# Design review: a minibinder against a Fibrobacter redox-active protein

The starting design was a helical minibinder of 92 residues, set against a redox-active protein of the C_GCAxxG_C_C family from Fibrobacter.

Target sequence: MAEKISEISKKFHADKRGNCAMSVAYGYARATGKSEAEAVEAAEMFRAFGGGKAPNGACGALYAAKMMQPDHADAIEDFFKRGAQNFTKCAEIRPNKVIPCNRCVELAGEALDFLNQ

Starting binder sequence: QKELTVSLSKLMNRLAEDIIRKYGDDPEMMRAFEQLMIPSVRKFLNGVIATERELIRMARRVARKHGFSKKTTDLLIAEIRKNFAKLAKENQ

In silico complex, binder last:
Amino acid sequence: MAEKISEISKKFHADKRGNCAMSVAYGYARATGKSEAEAVEAAEMFRAFGGGKAPNGACGALYAAKMMQPDHADAIEDFFKRGAQNFTKCAEIRPNKVIPCNRCVELAGEALDFLNQ
Amino acid sequence: QKELTVSLSKLMNRLAEDIIRKYGDDPEMMRAFEQLMIPSVRKFLNGVIATERELIRMARRVARKHGFSKKTTDLLIAEIRKNFAKLAKENQ
């Protein structure tokens, strides 16, 4: 039984192993059967997208999730919005204290878990 | 030969850093990079090592598909070439 993407991603972020975008990429890679080394490399691919630097200022966790499953990007965003008061950008989420960054990571991972059912 | 050993994750991370730094307020460039990122992530997850030629071909394909300008396409390709050359040199 594979561990949930959300749980792996949340722990990676809580352990301060990387930013929000890295955490989701790592969790997805591990949950889909990649080795630790491969998952660390997946995370490194997304290092540049933390801190609101993803395209359009998007939440890095959401951005990474959409990149993991691009054919389902709209569904992932819709799922994320339901847990983030319809916000998708770091500049909207952080100042308004909608949810903490660790929850953004978990929520993006949950969107991916939902697609895997 | 050396181009075939370049890590796709390292290349894409460096490319992302450069694109964000140089073109972060250029919406078309950021969209073009995002559209390149999608197939690159897929290749990485399938264990494929990308060549410079393959990445350039992908960049041209996404530019045609999404209608990006020649200027944006040429700049994206220039960044790909520069970062491949840097990583190939480091791996000697």

The structures and outcomes described here are all computational predictions, untested by experiment.

The binder met the target through its first two helices. Along helix 1, S9 and N13 lay against the target's E41, E44 and M45, while A16 and I20 covered the target loop around F49. From helix 2, F33, M37, V41 and F44 spread over a nonpolar patch formed by target M45, F46, F49 and M67. Around this patch, binder M30 met target P55, binder E34 rested on target Y63, and binder I38 reached target M67 and P70. The backbone of binder L45 hydrogen-bonded to target K34.

Each trial mutated the incumbent, meaning the best binder so far, and only improvements were carried forward.

## Trial 1: F44W

With F44W, the predicted association with the target seemed to hold. The phenylalanine on helix 2 had rested against target E41, A42 and M45, and tryptophan kept those neighbours while extending to E38. The site apparently had room for a larger ring but gained little from it, so F44 stayed.

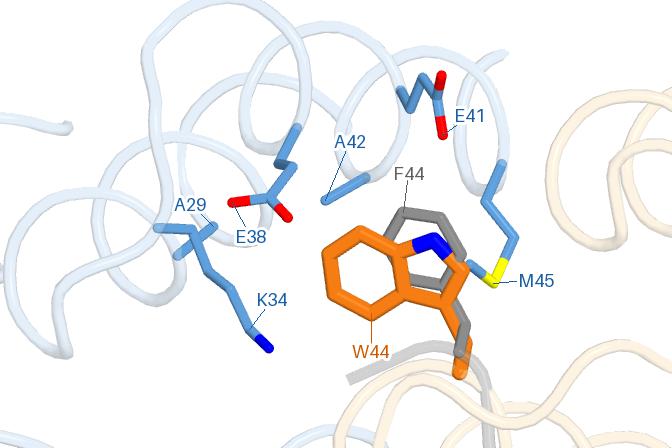
F44W beside target E38, E41, A42 and M45, with the old side chain in gray, the new one in orange and target residues in blue. Here and below, any dashes link polar atoms that lie close in one sampled model; a bond that most other predictions lack is treated as absent in the text.

## Trial 2: N13I

The modelled interface for N13I was likely worse than the incumbent's. Isoleucine touched target E44 and M45, as asparagine had, and binder M12 gained contact with M45. However, binder A16, I20 and V41 parted from target F49, K53 and M67, respectively. The branched side chain may have shifted how helix 1 sat, and it was discarded.

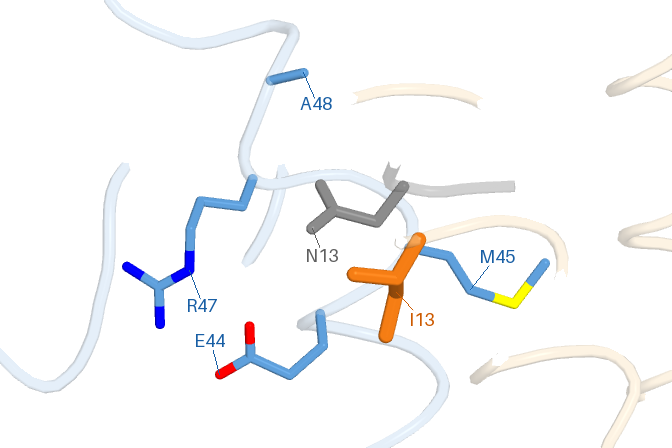
N13I with target E44, M45, R47 and A48.

## Trial 3: M30V and E34W

With M30V and E34W, predicted binding weakened. On helix 2, the shorter valine lost methionine's contact with target P55, while tryptophan settled on P55 instead of Y63. Binder I20 also separated from target F49 and K53. Either mutation could have been responsible, and neither was kept.

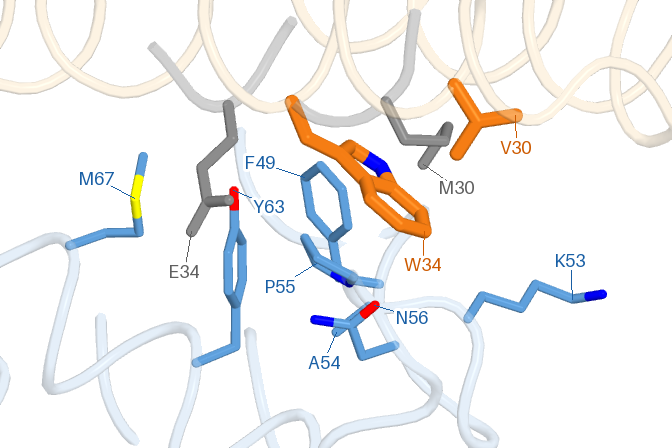
M30V and E34W near target F49, K53, P55 and Y63.

## Trial 4: S9N and I38W

The S9N and I38W variant was severely impaired in computed binding. Binder S9 had touched target E41 and M45, and binder I38 had lain against target M67 and P70, but the variant could not be placed reliably. Crowding by tryptophan was plausible, though its effect could not be separated from that of S9N. Both were dropped.

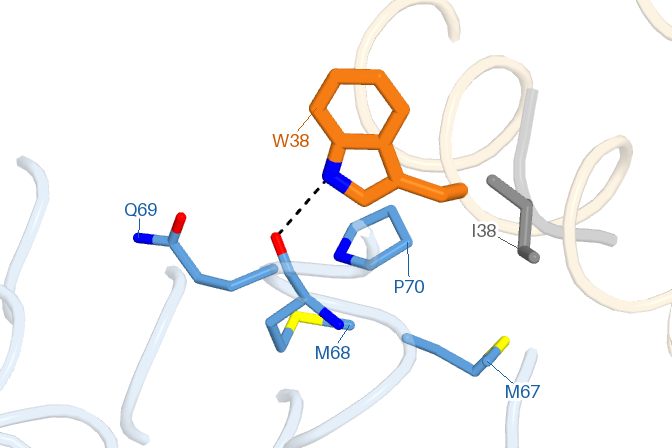
I38W with target M67, M68, Q69 and P70.

## Trial 5: E34D

With E34D, the modelled association seemed to improve. Glutamate had simply leaned on target Y63, whereas aspartate formed a hydrogen bond with it and also touched target P55. Shortening the side chain by a methylene preserved the charge and probably put the carboxylate in a better position to meet the tyrosine hydroxyl. This variant became the incumbent.

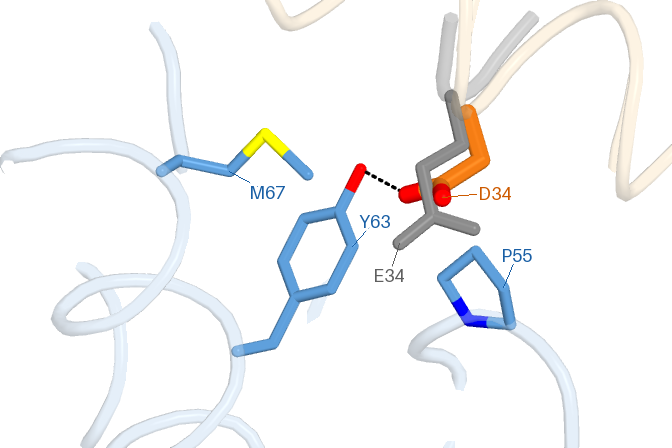
E34D beside target P55, Y63 and M67.

## Trial 6: A16I and M37E

The predicted interface for A16I with M37E was likely far worse than the incumbent's. Binder A16 had faced target F49, and binder M37 had nestled among target M45, F46, F49 and M67. No dependable arrangement emerged for the variant, which was discarded. Burying a charge in that nonpolar patch would be costly, although added bulk at position 16 could also have contributed.

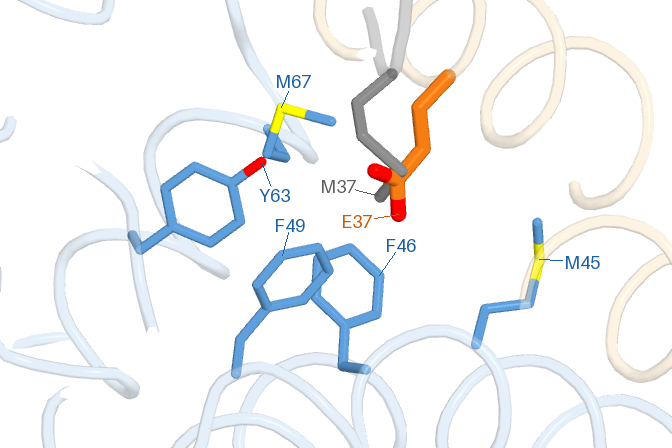
M37E among target M45, F46, F49, Y63 and M67.

## Trial 7: S9F

With S9F, computed binding weakened. In the incumbent, this helix 1 serine touched target E41 and M45 and hydrogen-bonded to E41. Phenylalanine gave up the bond and extended to target E44. Binder V41 gained contact with target M45, but binder N13 and M37 lost it, and N13 also lost its hydrogen bond to the target's A48 backbone. The ring seemed to disturb its neighbours, and it was not kept.

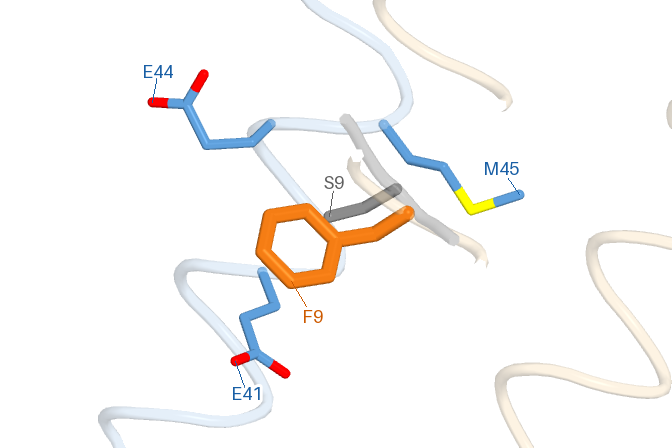
S9F against target E41, E44 and M45.

## Trial 8: V41L

In predicted binding, the V41L variant was greatly impaired. The valine on helix 2 had fitted against target F46 and M67, and leucine added M45 and M68. Binder L45 gained packing against target K34, but binder M37 lost target F49 and binder N13 lost target M45. The extra volume may have pushed the surrounding interface out of register, so valine remained.

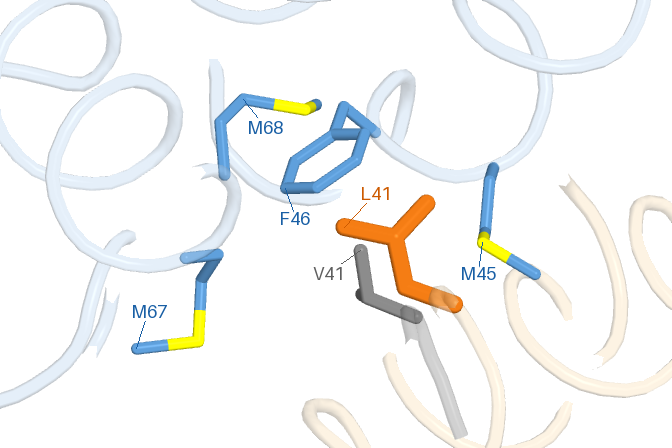
V41L with target M45, F46, M67 and M68.

## Trial 9: D34A

With D34A, the predicted association seemed to deteriorate sharply. Alanine could not hydrogen-bond to target Y63 and only grazed it, along with P55 and M67. Binder N13 and V41 also lost contact with target M45 and M67, respectively. This suggested that the aspartate anchored helix 2, and it was retained.

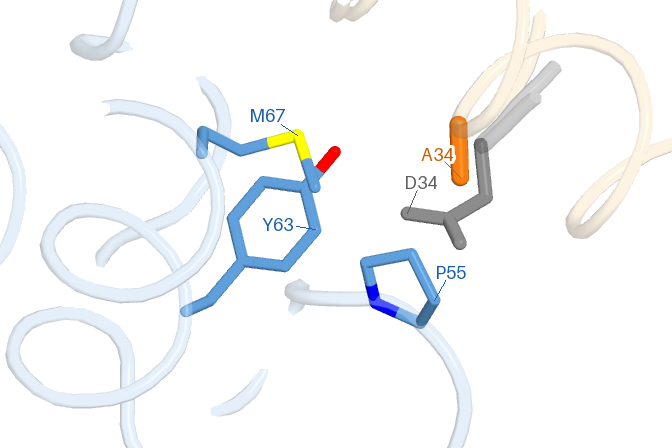
D34A near target P55, Y63 and M67.

## Trial 10: D34L

The computed interface for D34L was likely much poorer than the incumbent's. Where aspartate had engaged target P55 and Y63, leucine left the binder without a reliable placement. Leucine has a similar branched shape but no carboxylate, so the site appeared to need polar chemistry as well as fit. D34 stayed.

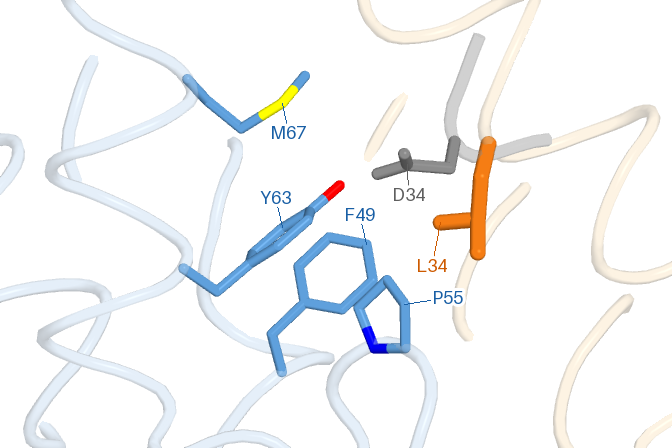
D34L with target F49, P55, Y63 and M67.

## Trial 11: S7N

With S7N, predicted binding held steady. The serine, in a binder loop, had only brushed target E41, and asparagine made no lasting contact. A polar exchange at the fringe probably had little to affect, and the incumbent stood.

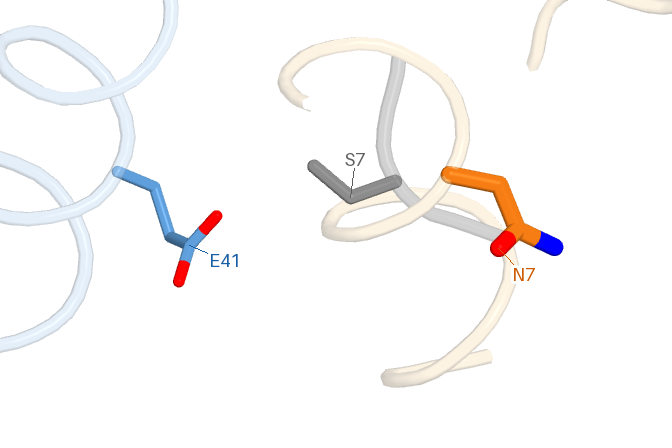
S7N near target E41.

## Trial 12: E17I

The E17I variant was essentially unchanged in modelled binding. Both side chains only skimmed target A48 from helix 1. Binder L45 picked up target Y28, while binder I20 lost target A48. The charge at position 17 seemed to matter little, and the mutation was not adopted.

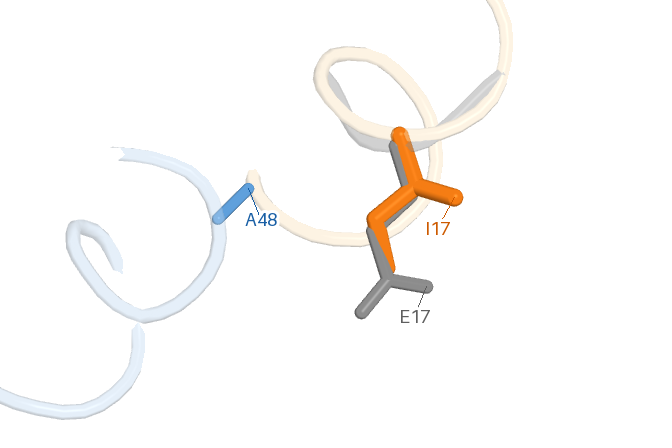
E17I beside target A48.

## Trial 13: V41I

With V41I, the computed association seemed to deteriorate greatly. Isoleucine kept valine's contacts with target F46 and M67 and added M68. Binder L45 gained packing against target K34, while binder I20 lost target K53. Isoleucine shares valine's branching and leucine's size, so excess volume was the likeliest explanation for both results at this position. V41 remained.

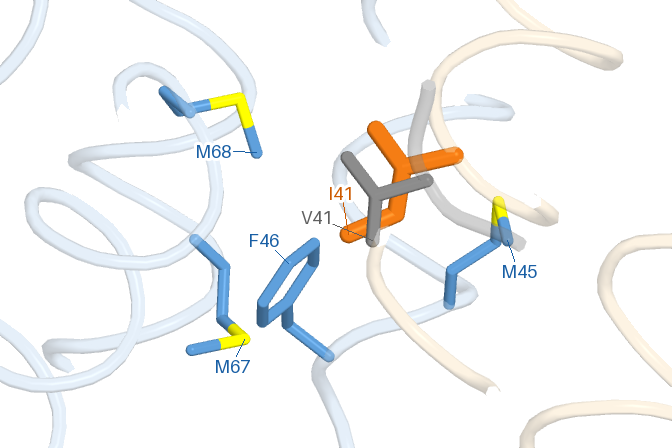
V41I among target M45, F46, M67 and M68.

## Trial 14: S9Q and N13Y

The predicted interface for S9Q with N13Y was likely worse than the incumbent's. Glutamine still touched target E41 and M45 but lacked serine's hydrogen bond. Tyrosine lay against target R47 and A48, giving up asparagine's hydrogen bonds to their backbone and its contact with M45. Those losses or the added bulk may have mattered, but neither mutation was isolated, and both were dropped.

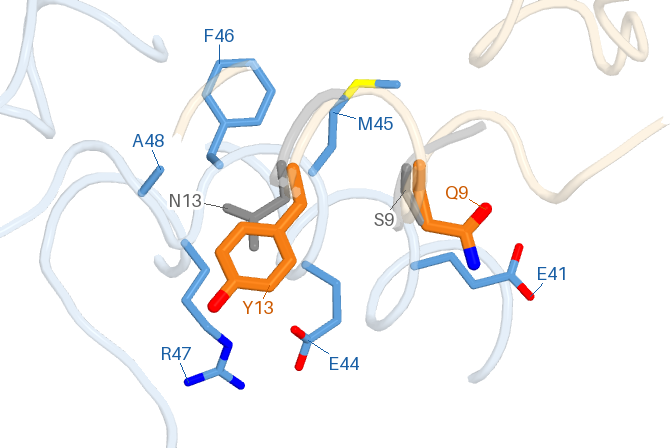
S9Q and N13Y with target E41, M45, R47 and A48.

## Trial 15: S9A

With S9A, modelled binding improved. Alanine retained the contacts with target E41 and M45 without the hydrogen bond to E41, so the contacts alone did not explain the gain. Alanine favors helices and has no hydroxyl to strip of water, either of which may have helped while avoiding phenylalanine's bulk. S9A joined E34D in the incumbent.

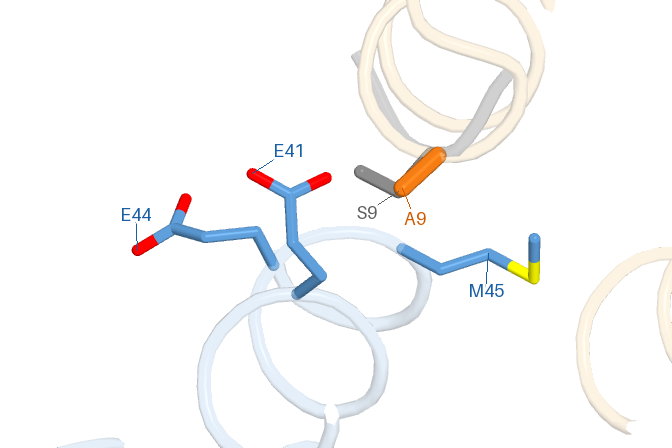
S9A beside target E41, E44 and M45.

## Trial 16: M37H

In computed binding, the M37H variant was severely impaired. Histidine kept target F46 and F49 and gained a hydrogen bond to Y63, but it lost methionine's contacts with M45 and M67. Binder N13 also lost target M45. A rigid, polar ring apparently could not fill this site as flexible methionine did, even with a new hydrogen bond. M37 stayed.

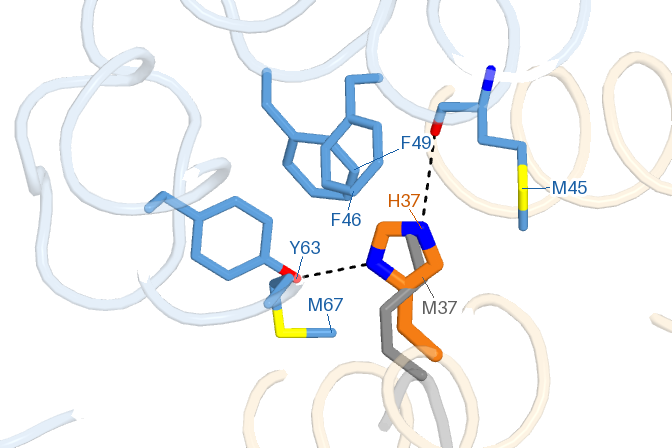
M37H among target M45, F46, F49, Y63 and M67.

## Trial 17: L87V and N91Q

With L87V and N91Q, the predicted association seemed to improve. Both positions lay on binder helix 4, with no persistent target contact before or after. The contacts therefore offered no explanation, and neither mutation could be credited alone. The pair was carried forward into the incumbent.

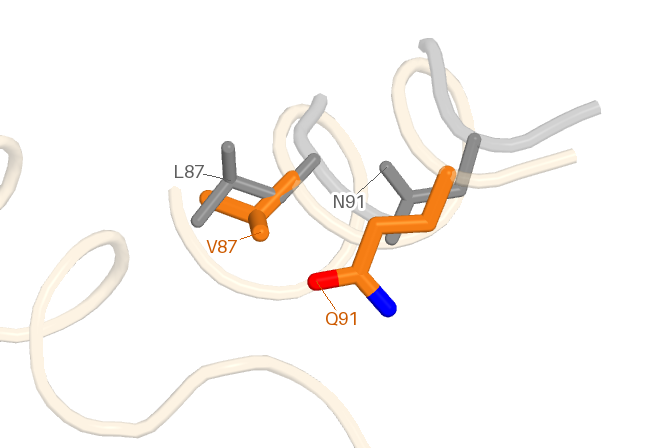
L87V and N91Q, with no target residue close enough to be drawn.

## Trial 18: I20L

The modelled interface for I20L was likely on a par with the incumbent's. On helix 1, leucine kept target F49 but exchanged A48 and K53 for P55. Binder D34 and V41 gained contact with target M67 and M68, respectively. The target loop seemed to accept either nonpolar shape, and I20 was left in place.

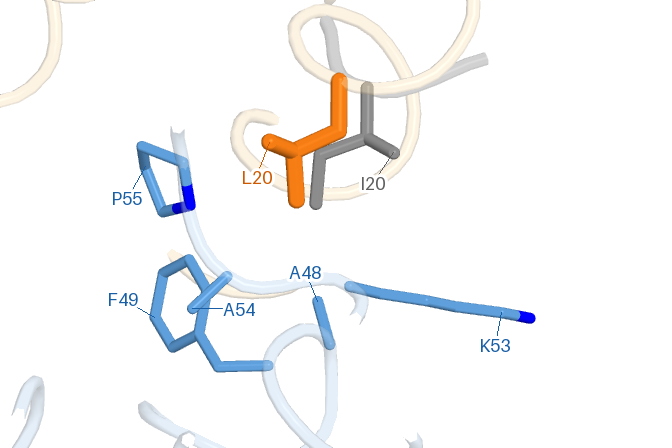
I20L near target A48, F49, K53 and P55.

## Trial 19: M37H

With M37H, now made alongside L87V and N91Q, predicted binding weakened sharply. Methionine had again spanned target M45, F46, F49 and M67, and this time the histidine variant yielded no trustworthy bound structure. This supported the inferred need for a nonpolar side chain, and the incumbent stood.

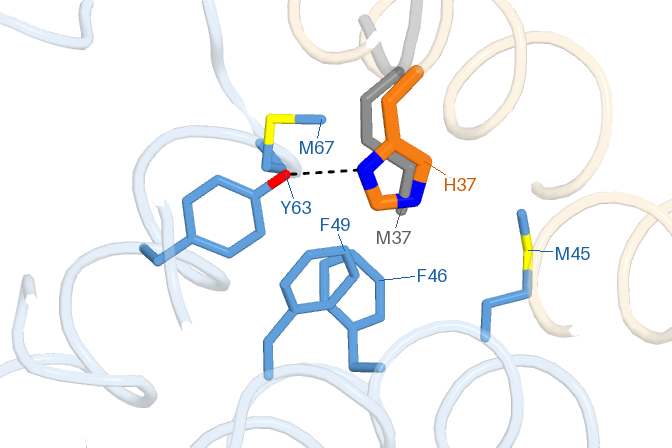
M37H with target M45, F46, F49, Y63 and M67.

## The resulting design: S9A, E34D, L87V and N91Q

The best design combined S9A, E34D, L87V and N91Q. It was predicted to bind far better than the starting design, and its interface was modelled with confidence.

Final binder sequence: QKELTVSLAKLMNRLAEDIIRKYGDDPEMMRAFDQLMIPSVRKFLNGVIATERELIRMARRVARKHGFSKKTTDLLIAEIRKNFAKVAKEQQ

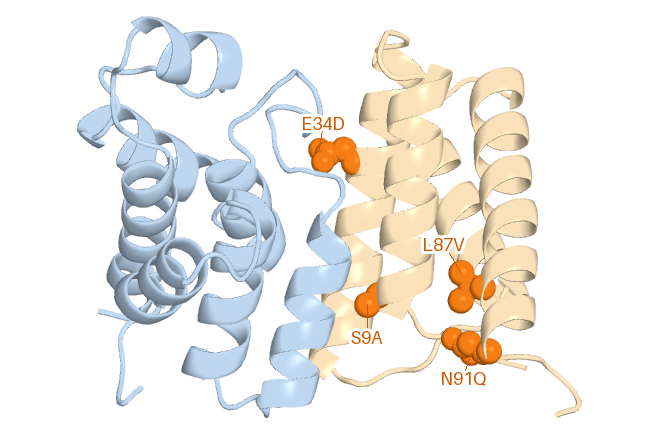
The whole final complex, with the target in pale blue, the binder in pale orange and the side chains that differ from the start as orange spheres.

## What the predictions favored

The predictions favored a closely fitted nonpolar face on binder helix 2, covering target M45, F46, F49 and M67. A flexible methionine at binder position 37 and a compact valine at 41 formed its centre, flanked by F33, I38 and an aromatic residue at 44. At its edge, position 34 did best as aspartate, hydrogen-bonded to target Y63.

On helix 1, they favored a small alanine at 9, an asparagine at 13 that could bond to the target's A48 backbone, and isoleucine or leucine at 20 against target F49. Binder positions 7 and 17 tolerated the changes tried, and V87 with Q91 helped for reasons the contacts did not reveal.

The changes to avoid, by these predictions, were extra bulk at binder positions 9 and 41, isoleucine at 13, a polar side chain at 37 and a nonpolar one at 34. Reaching more of the target was not enough, and new contacts often came with the loss of existing ones.